# Swapping antibody residues against an NYN domain

A lysine in one of the target's loops stands out at this site: the starting antibody surrounds it with both chains and pairs its charge with an aspartate. The target is an NYN domain-containing protein from Acidobacteriota, and the binder is an Fv with heavy (HC) and light (LC) chains, each numbered sequentially. All structures and outcomes here are computed, and none has been checked by experiment.

Target: MGYLIDGNNLMKTLGVNTRKALLDKLFGLAKLKQVSVVFDGGEENFFPHGSSYKGIKVFYSRNSDADSFIKSFVEGSKERHTLVVVTSDLELASYCRRCGAKTISTKDFSSKLKKLKVEKNEKEDLTVKPEEISQWMRYFGVDEND

Starting Fv: VH: QVQLQESGPGLVAPSQSLSITCTVSGFSLTDYSVNWVRQPPGKGLEWLGMITTGGSTDYNSALKSRLSISKDNSKSQVFLKMNSLHTDDTARYYCAREDWLYIDYWGQGTTLTVSS VL: DIVLTQSPASLSASVGETVTITCRASGNVKFHLAWYQQKQGKSPQLLVYYIDYLDDGVPSRFSGSGSGTQYSLKINSLQPEDFGSYYCQHTFGSGYTFGGGTKLEIK

The two are predicted to dock like this:
Amino acid sequence: MGYLIDGNNLMKTLGVNTRKALLDKLFGLAKLKQVSVVFDGGEENFFPHGSSYKGIKVFYSRNSDADSFIKSFVEGSKERHTLVVVTSDLELASYCRRCGAKTISTKDFSSKLKKLKVEKNEKEDLTVKPEEISQWMRYFGVDEND
Amino acid sequence: QVQLQESGPGLVAPSQSLSITCTVSGFSLTDYSVNWVRQPPGKGLEWLGMITTGGSTDYNSALKSRLSISKDNSKSQVFLKMNSLHTDDTARYYCAREDWLYIDYWGQGTTLTVSS
Amino acid sequence: DIVLTQSPASLSASVGETVTITCRASGNVKFHLAWYQQKQGKSPQLLVYYIDYLDDGVPSRFSGSGSGTQYSLKINSLQPEDFGSYYCQHTFGSGYTFGGGTKLEIK
Repeated sequence: MGYLIDGNNLMKTLGVNTRKALLDKLFGLAKLKQVSVVFDGGEENFFPHGSSYKGIKVFYSRNSDADSFIKSFVEGSKERHTLVVVTSDLELASYCRRCGAKTISTKDFSSKLKKLKVEKNEKEDLTVKPEEISQWMRYFGVDEND
Repeated sequence: QVQLQESGPGLVAPSQSLSITCTVSGFSLTDYSVNWVRQPPGKGLEWLGMITTGGSTDYNSALKSRLSISKDNSKSQVFLKMNSLHTDDTARYYCAREDWLYIDYWGQGTTLTVSS
Repeated sequence: DIVLTQSPASLSASVGETVTITCRASGNVKFHLAWYQQKQGKSPQLLVYYIDYLDDGVPSRFSGSGSGTQYSLKINSLQPEDFGSYYCQHTFGSGYTFGGGTKLEIK
């Protein structure tokens, strides 16, 4: 599994105004892990529902809400114990943990993304060494012993 | 290119055991779970079971006592074993990748005939 | 396990018609319902997931709907390539199951 992100909640924390701006900030992580984002409201033509954007799966709540979508996903998943739900909504986070998923606040998640971006900018090259990949995996709460 | 390919014995006698291997490519078994589905000739789809990324399994409750699913992540292989075969087990057997709780890629399937 | 009851089991229709296939679940599957299309002699293919999300490349003439225990697949303006078999599936919790199937034939 991977990260299931409350999109509007994270947009507010990061201070980004467009869904594209949010997805662009997730690109580095999506190279390493499965990443899905759930947005409140209707789909956009640029990001049709069910489509991937730079390896990120994009979902919309449409006539429901993102909380209900995320709760249902976690509740029904056999992989929920490896799933990390990204939200600062305390009720949603508590629900997902009771189902057996891991949770991380949008504030803590954004701090981890910021550190990943700084390392990428300082070490931007054509290749990434295996030790560096393991470091990034551990940094985002992934066990490095695979 | 995501691919799944089933390989099995083709013909097996009743009361014997079935072993089918699913070889996958284009993705890692540590990232995606795999499902097994069968289809008897002229009939509908029947879910058999699945194996998670971590190796946990779930089975069709009607068949659970006869089924075993395992995998070898390093060989990119998933295994289906079914014991005590009946002629009613004659079917096309598929392995299929699950993405976000839905099957997005299917193998071609392999046909098993159970006959003396 | 949750049982899915599909109806009709068989359906004849002409090109250009609109058809609806239904799937009734024996328990609440929440949002975890998918539809698969299987053409003669081929492997099944994902058509609709999460009730009403179309898989990539699926024409907009297909639509899914439903809630609770009642779900439908609608095909507007049938095309020759739409004839085949259709299956609903739930993936909520344990014991994934398929519906019995609906064979859509040309009239």

Each round modifies the template, meaning the best design so far.

## Round 1: HC T53I

HC Thr53 rests against target Glu79 and hydrogen-bonds to it through both backbone and side chain. With isoleucine, the modelled interaction gets much weaker. No reliable pose emerges, but the likely cost is losing a hydroxyl that suits the carboxylate.

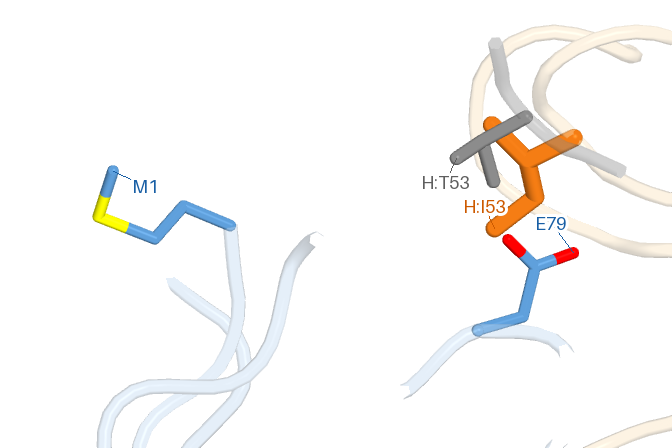
HC T53I near target Met1 and Glu79, with the old side chain gray, the new one orange and target residues blue. In every panel, a dashed line is a polar contact in that particular model; the description keeps to bonds found in a majority of the models.

## Round 2: LC F92A

LC Phe92 lies against target Glu75 and Gly76. Alanine comes out far behind in the prediction, with no dependable placement. Glycine leaves the backbone accessible to a flat ring, and a methyl group probably cannot cover that surface.

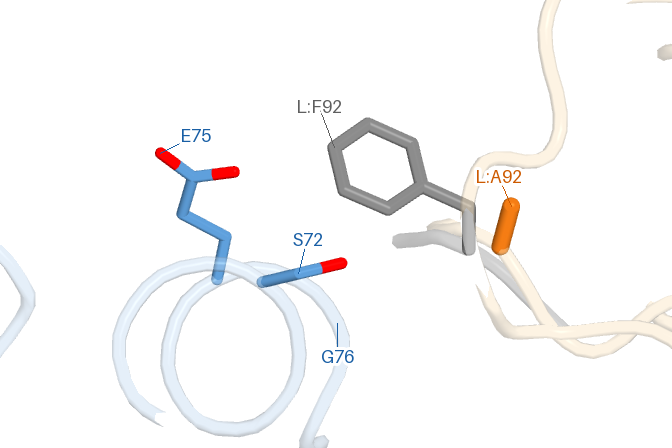
LC F92A beside target Ser72, Glu75 and Gly76.

## Round 3: LC Y50K

LC Tyr50 sits on Phe69 and Phe73 of a target helix. Lysine weakens the modelled interaction sharply. The pose is uncertain, though a flexible, charged side chain seems a poor substitute for a ring on this hydrophobic patch.

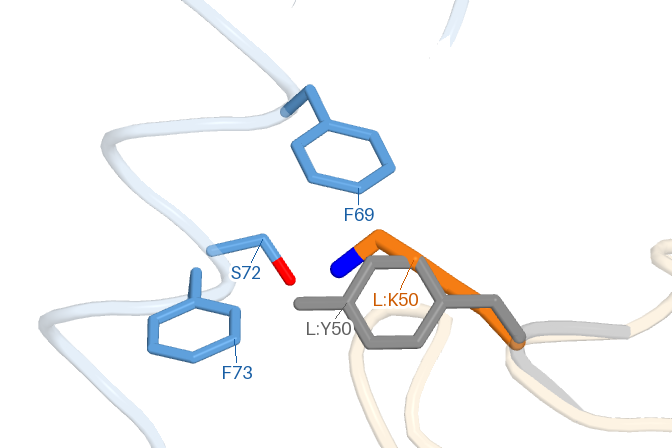
LC Y50K overlaid on the template's pose, with target Phe69, Ser72 and Phe73.

## Round 4: HC Y32L + LC Y49L

HC Tyr32 touches target Gln34, while LC Tyr49 contacts target Gly50 and hydrogen-bonds to its backbone. The pair comes out about level in the prediction, so the template stays.

Both leucines only graze those partners. LC Tyr53 loses its bond to the target Tyr60 backbone but reaches target Glu43, and LC Tyr50 picks up target His49. These gains may offset the losses.

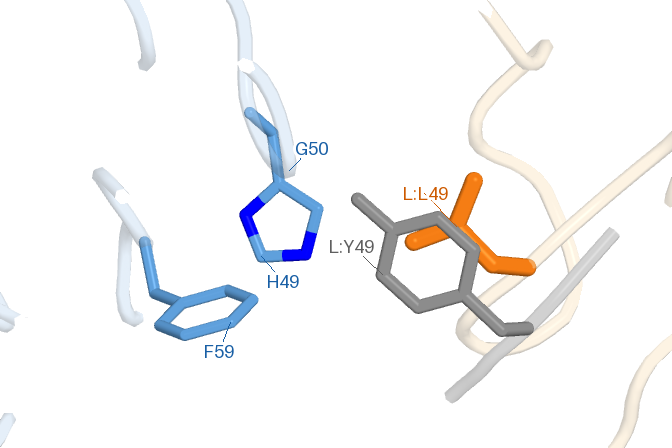
LC Y49L with target His49, Gly50 and Phe59.

## Round 5: HC T53F

This swap replaces HC Thr53, the hydrogen-bonding partner of target Glu79, with an aromatic ring. The design falls far behind in the prediction and cannot be placed reliably. Like isoleucine, phenylalanine adds nonpolar bulk and removes the hydroxyl, presumably leaving the glutamate poorly satisfied.

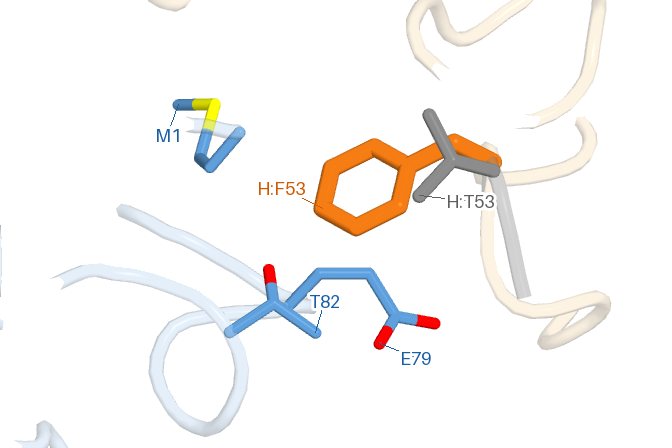
HC T53F near target Met1, Glu79 and Thr82.

## Round 6: LC T91R + LC G95Y

LC Thr91 and Gly95 just brush target Gly76 and Lys78, respectively. Enlarging both makes the modelled interaction weaker. Crowding around the target loop is plausible, but the geometry is unresolved and neither swap can be blamed alone.

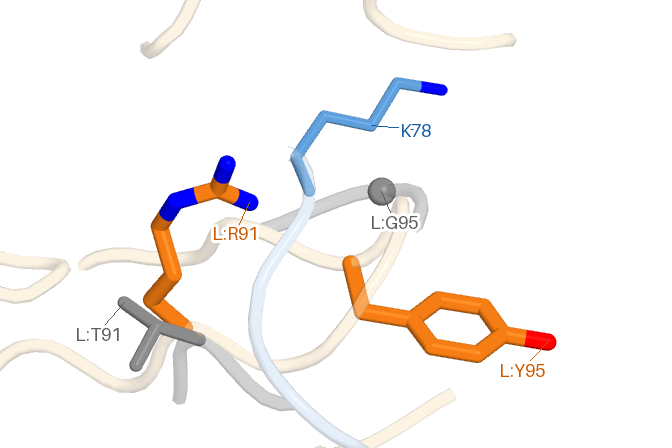
LC T91R + LC G95Y with target Lys78.

## Round 7: LC H32I

LC His32 hydrogen-bonds to the backbone of target Ser72 and touches that residue, Phe73 and Gly76. The predicted interaction is much weaker with isoleucine. There is no trustworthy pose to inspect, but a hydrocarbon offers nothing to the polar backbone where this helix ends, which may explain the drop.

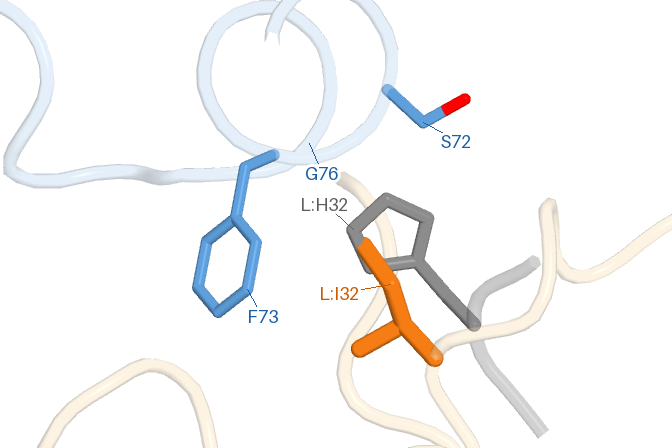
LC H32I beside target Ser72, Phe73 and Gly76.

## Round 8: HC T52V

HC Thr52 nestles against target Lys78 and Glu79. Valine lands far behind in the prediction, its placement uncertain. The two side chains are nearly the same shape, so polarity probably matters beside these charges, even though the threonine shows no direct hydrogen bond to the target.

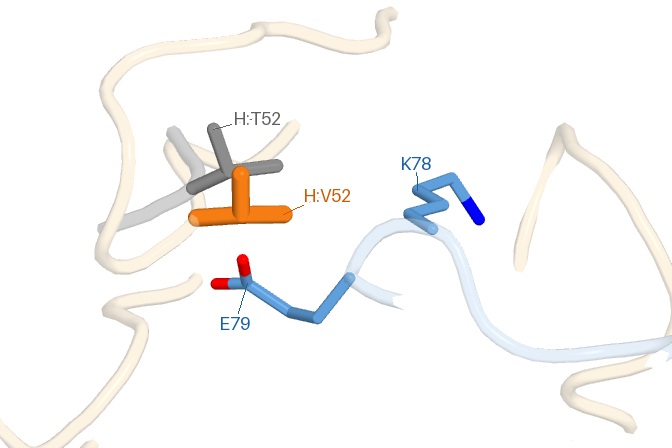
HC T52V overlaid on the template's pose, with target Lys78 and Glu79.

## Round 9: LC H32K

The template still has LC His32 against target Ser72, Phe73 and Gly76. With lysine, the modelled interaction gets much stronger, and this design becomes the template.

LC Lys32 hydrogen-bonds to the backbones of target Ser72, Phe73 and Glu75, while HC Trp100 loses contact with target Lys57. The C-terminal end of a helix exposes carbonyl oxygens that an ammonium group can cap. That likely explains why lysine surpasses histidine here, whereas isoleucine, with no side-chain donor, trails both.

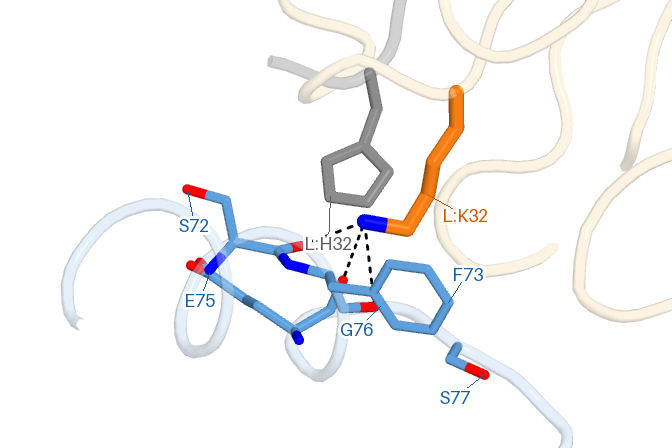
LC H32K with target Ser72, Phe73, Glu75, Gly76 and Ser77.

## Round 10: LC Y53F

LC Tyr53 now contacts target Ser51, Phe59 and Arg62 and bonds to the Tyr60 backbone. Removing its hydroxyl leaves the prediction essentially unchanged, and the swap is not kept. Phenylalanine settles against target Phe59, Tyr60, Arg62 and Phe69, so ring packing apparently makes up for the missing bond.

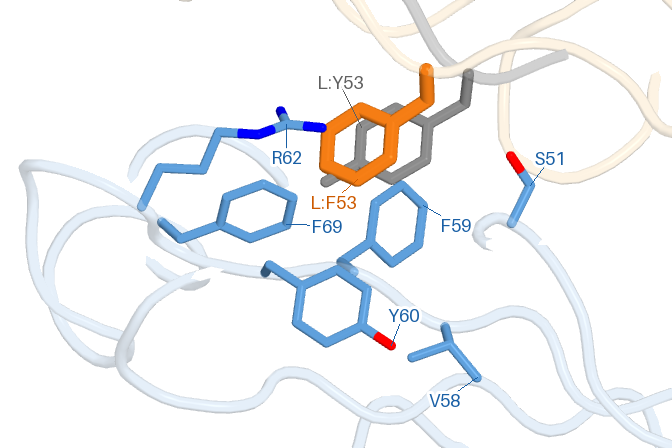
LC Y53F among target Ser51, Phe59, Tyr60, Arg62 and Phe69.

## Round 11: LC D55R

LC Asp55 has no persistent contact with the target. Reversing its charge puts the design behind in the prediction. Arginine finds no lasting partner either, and LC Tyr53 stops packing against target Arg62. Repulsion from target Lys57 is possible, but the contacts do not settle the cause.

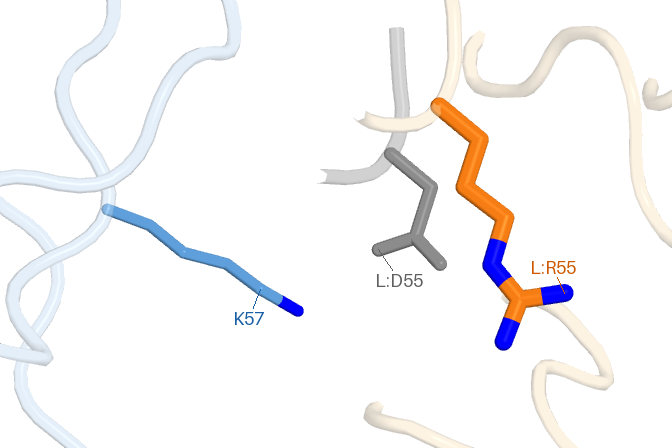
LC D55R with target Lys57.

## Round 12: HC W100Y

HC Trp100 leans on target Phe73, Glu79 and Leu83. Tyrosine comes out ahead in the prediction and joins the template.

It keeps those partners, adds target Gly2 and Gln34, and hydrogen-bonds to the Gly2 and Thr82 backbones and the Thr82 side chain. A smaller ring tipped with a hydroxyl seems to suit this partly polar niche, outweighing a lost bond between HC Tyr102 and target Lys57.

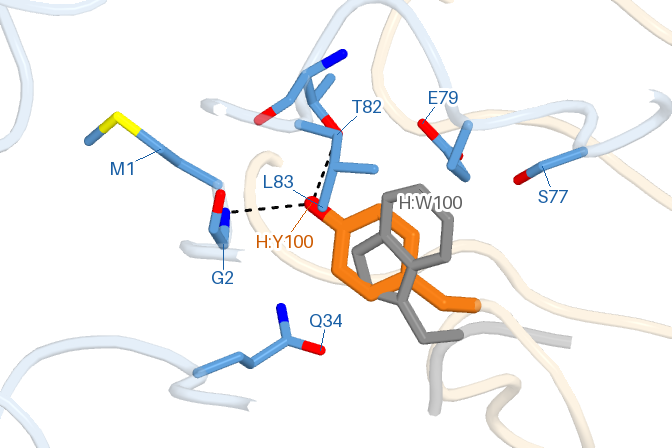
HC W100Y among target Gly2, Gln34, Glu79, Thr82 and Leu83.

## Round 13: HC T53S + LC Y50F

HC Thr53 bonds to target Glu79, and LC Tyr50 covers target Phe59, Phe69 and Phe73. The modelled interaction holds about steady, so neither swap is carried forward.

Serine preserves the hydrogen bonds and phenylalanine the aromatic contacts, suggesting that these are the features that count. Elsewhere, HC Ser33 and Tyr102 gain bonds to target Glu79 and Lys57, respectively. LC Lys32 trades its bond to target Ser72 and contact with Ser77 for packing against Phe73.

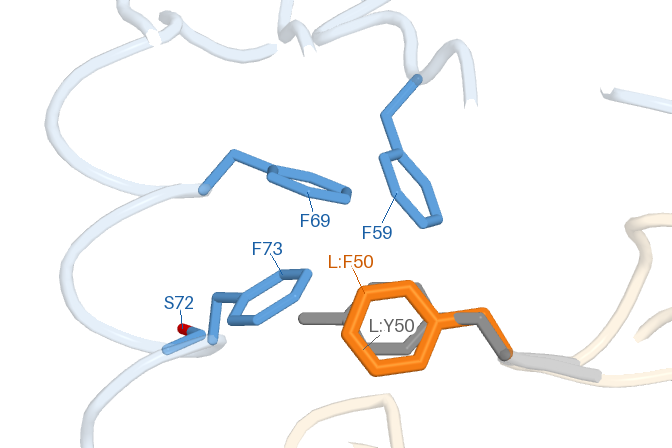
LC Y50F with target Phe59, Phe69, Ser72 and Phe73.

## Round 14: HC T53S + LC F31I

HC Thr53 again starts on target Glu79, while LC Phe31 touches target Ser72. Together the swaps strengthen the modelled interaction, and both enter the template.

HC Ser53 keeps the bonds to Glu79, and LC Ile31 reaches target Phe69 as well as Ser72. The HC Ser33 and Tyr102 bonds from round 13 reappear, and HC Thr52 regains target Lys78. However, HC Asp31 loses a bond to target Gln34, and LC Lys32 loses those to target Ser72 and Glu75. Better hydrophobic fit and more room around Glu79 may both help, but neither swap is tested alone.

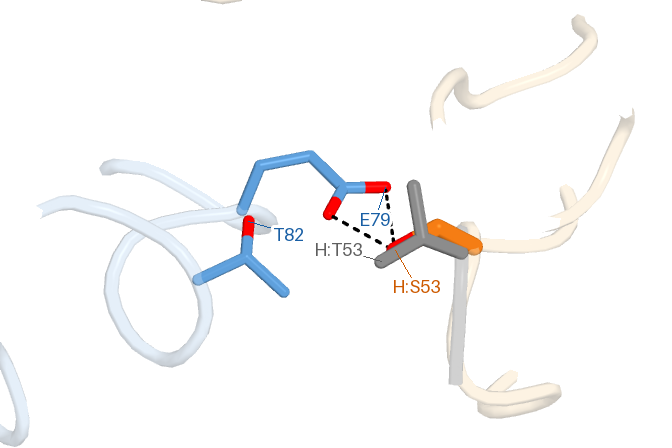
HC T53S beside target Glu79 and Thr82.

## Round 15: LC D52S

LC Asp52 forms a salt bridge with target Arg62. Serine roughly ties in the prediction, so aspartate stays. A neutral hydrogen bond to Arg62 appears to be an adequate substitute. Meanwhile, LC Lys32 gains contact with target Ser77, and LC Tyr50 loses target Phe69.

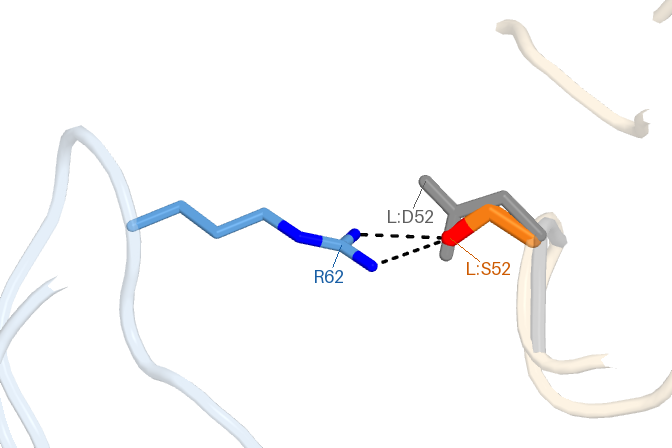
LC D52S with target Arg62.

## What this target wants from a binder

The best design, from round 14, carries HC T53S + HC W100Y + LC F31I + LC H32K. It comes out far ahead of the start in the prediction, with a confidently modelled interface.

Final Fv: VH: QVQLQESGPGLVAPSQSLSITCTVSGFSLTDYSVNWVRQPPGKGLEWLGMITSGGSTDYNSALKSRLSISKDNSKSQVFLKMNSLHTDDTARYYCAREDYLYIDYWGQGTTLTVSS VL: DIVLTQSPASLSASVGETVTITCRASGNVKIKLAWYQQKQGKSPQLLVYYIDYLDDGVPSRFSGSGSGTQYSLKINSLQPEDFGSYYCQHTFGSGYTFGGGTKLEIK

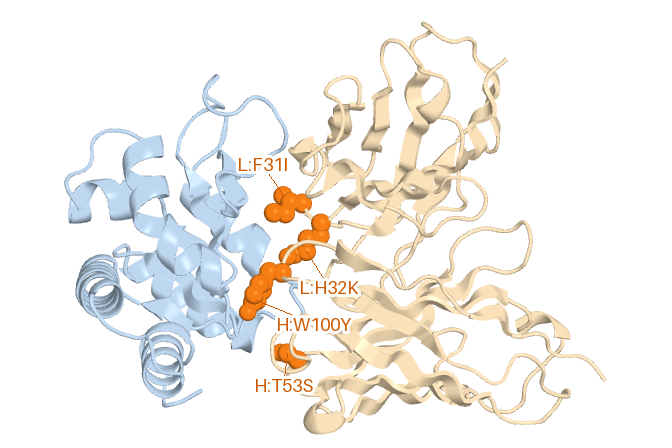
The final complex, with the target pale blue, the binder pale orange and side chains changed from the start as orange spheres.

The predictions favor side chains that hydrogen-bond to exposed target backbone: lysine at LC 32 for the helix end around Phe73, and tyrosine at HC 100 for Gly2 and Thr82. Around target Lys78 and Glu79, they favor small hydroxyl residues, with threonine at HC 52 and serine or threonine at HC 53. HC Asp58 supplies the salt bridge to Lys78, although no round tests it.

Rings are preferred at LC 50, over the target's phenylalanine patch, and at LC 92, over target Glu75 and Gly76. Isoleucine at LC 31 is supported only alongside HC Ser53. The LC Tyr53 hydroxyl and the LC Asp52 charge each look dispensable.

The predictions argue against nonpolar replacements at HC 52, HC 53 and LC 32, positive charge at LC 50 and LC 55, trimming LC 92 to alanine, and enlarging LC 91 and LC 95 together.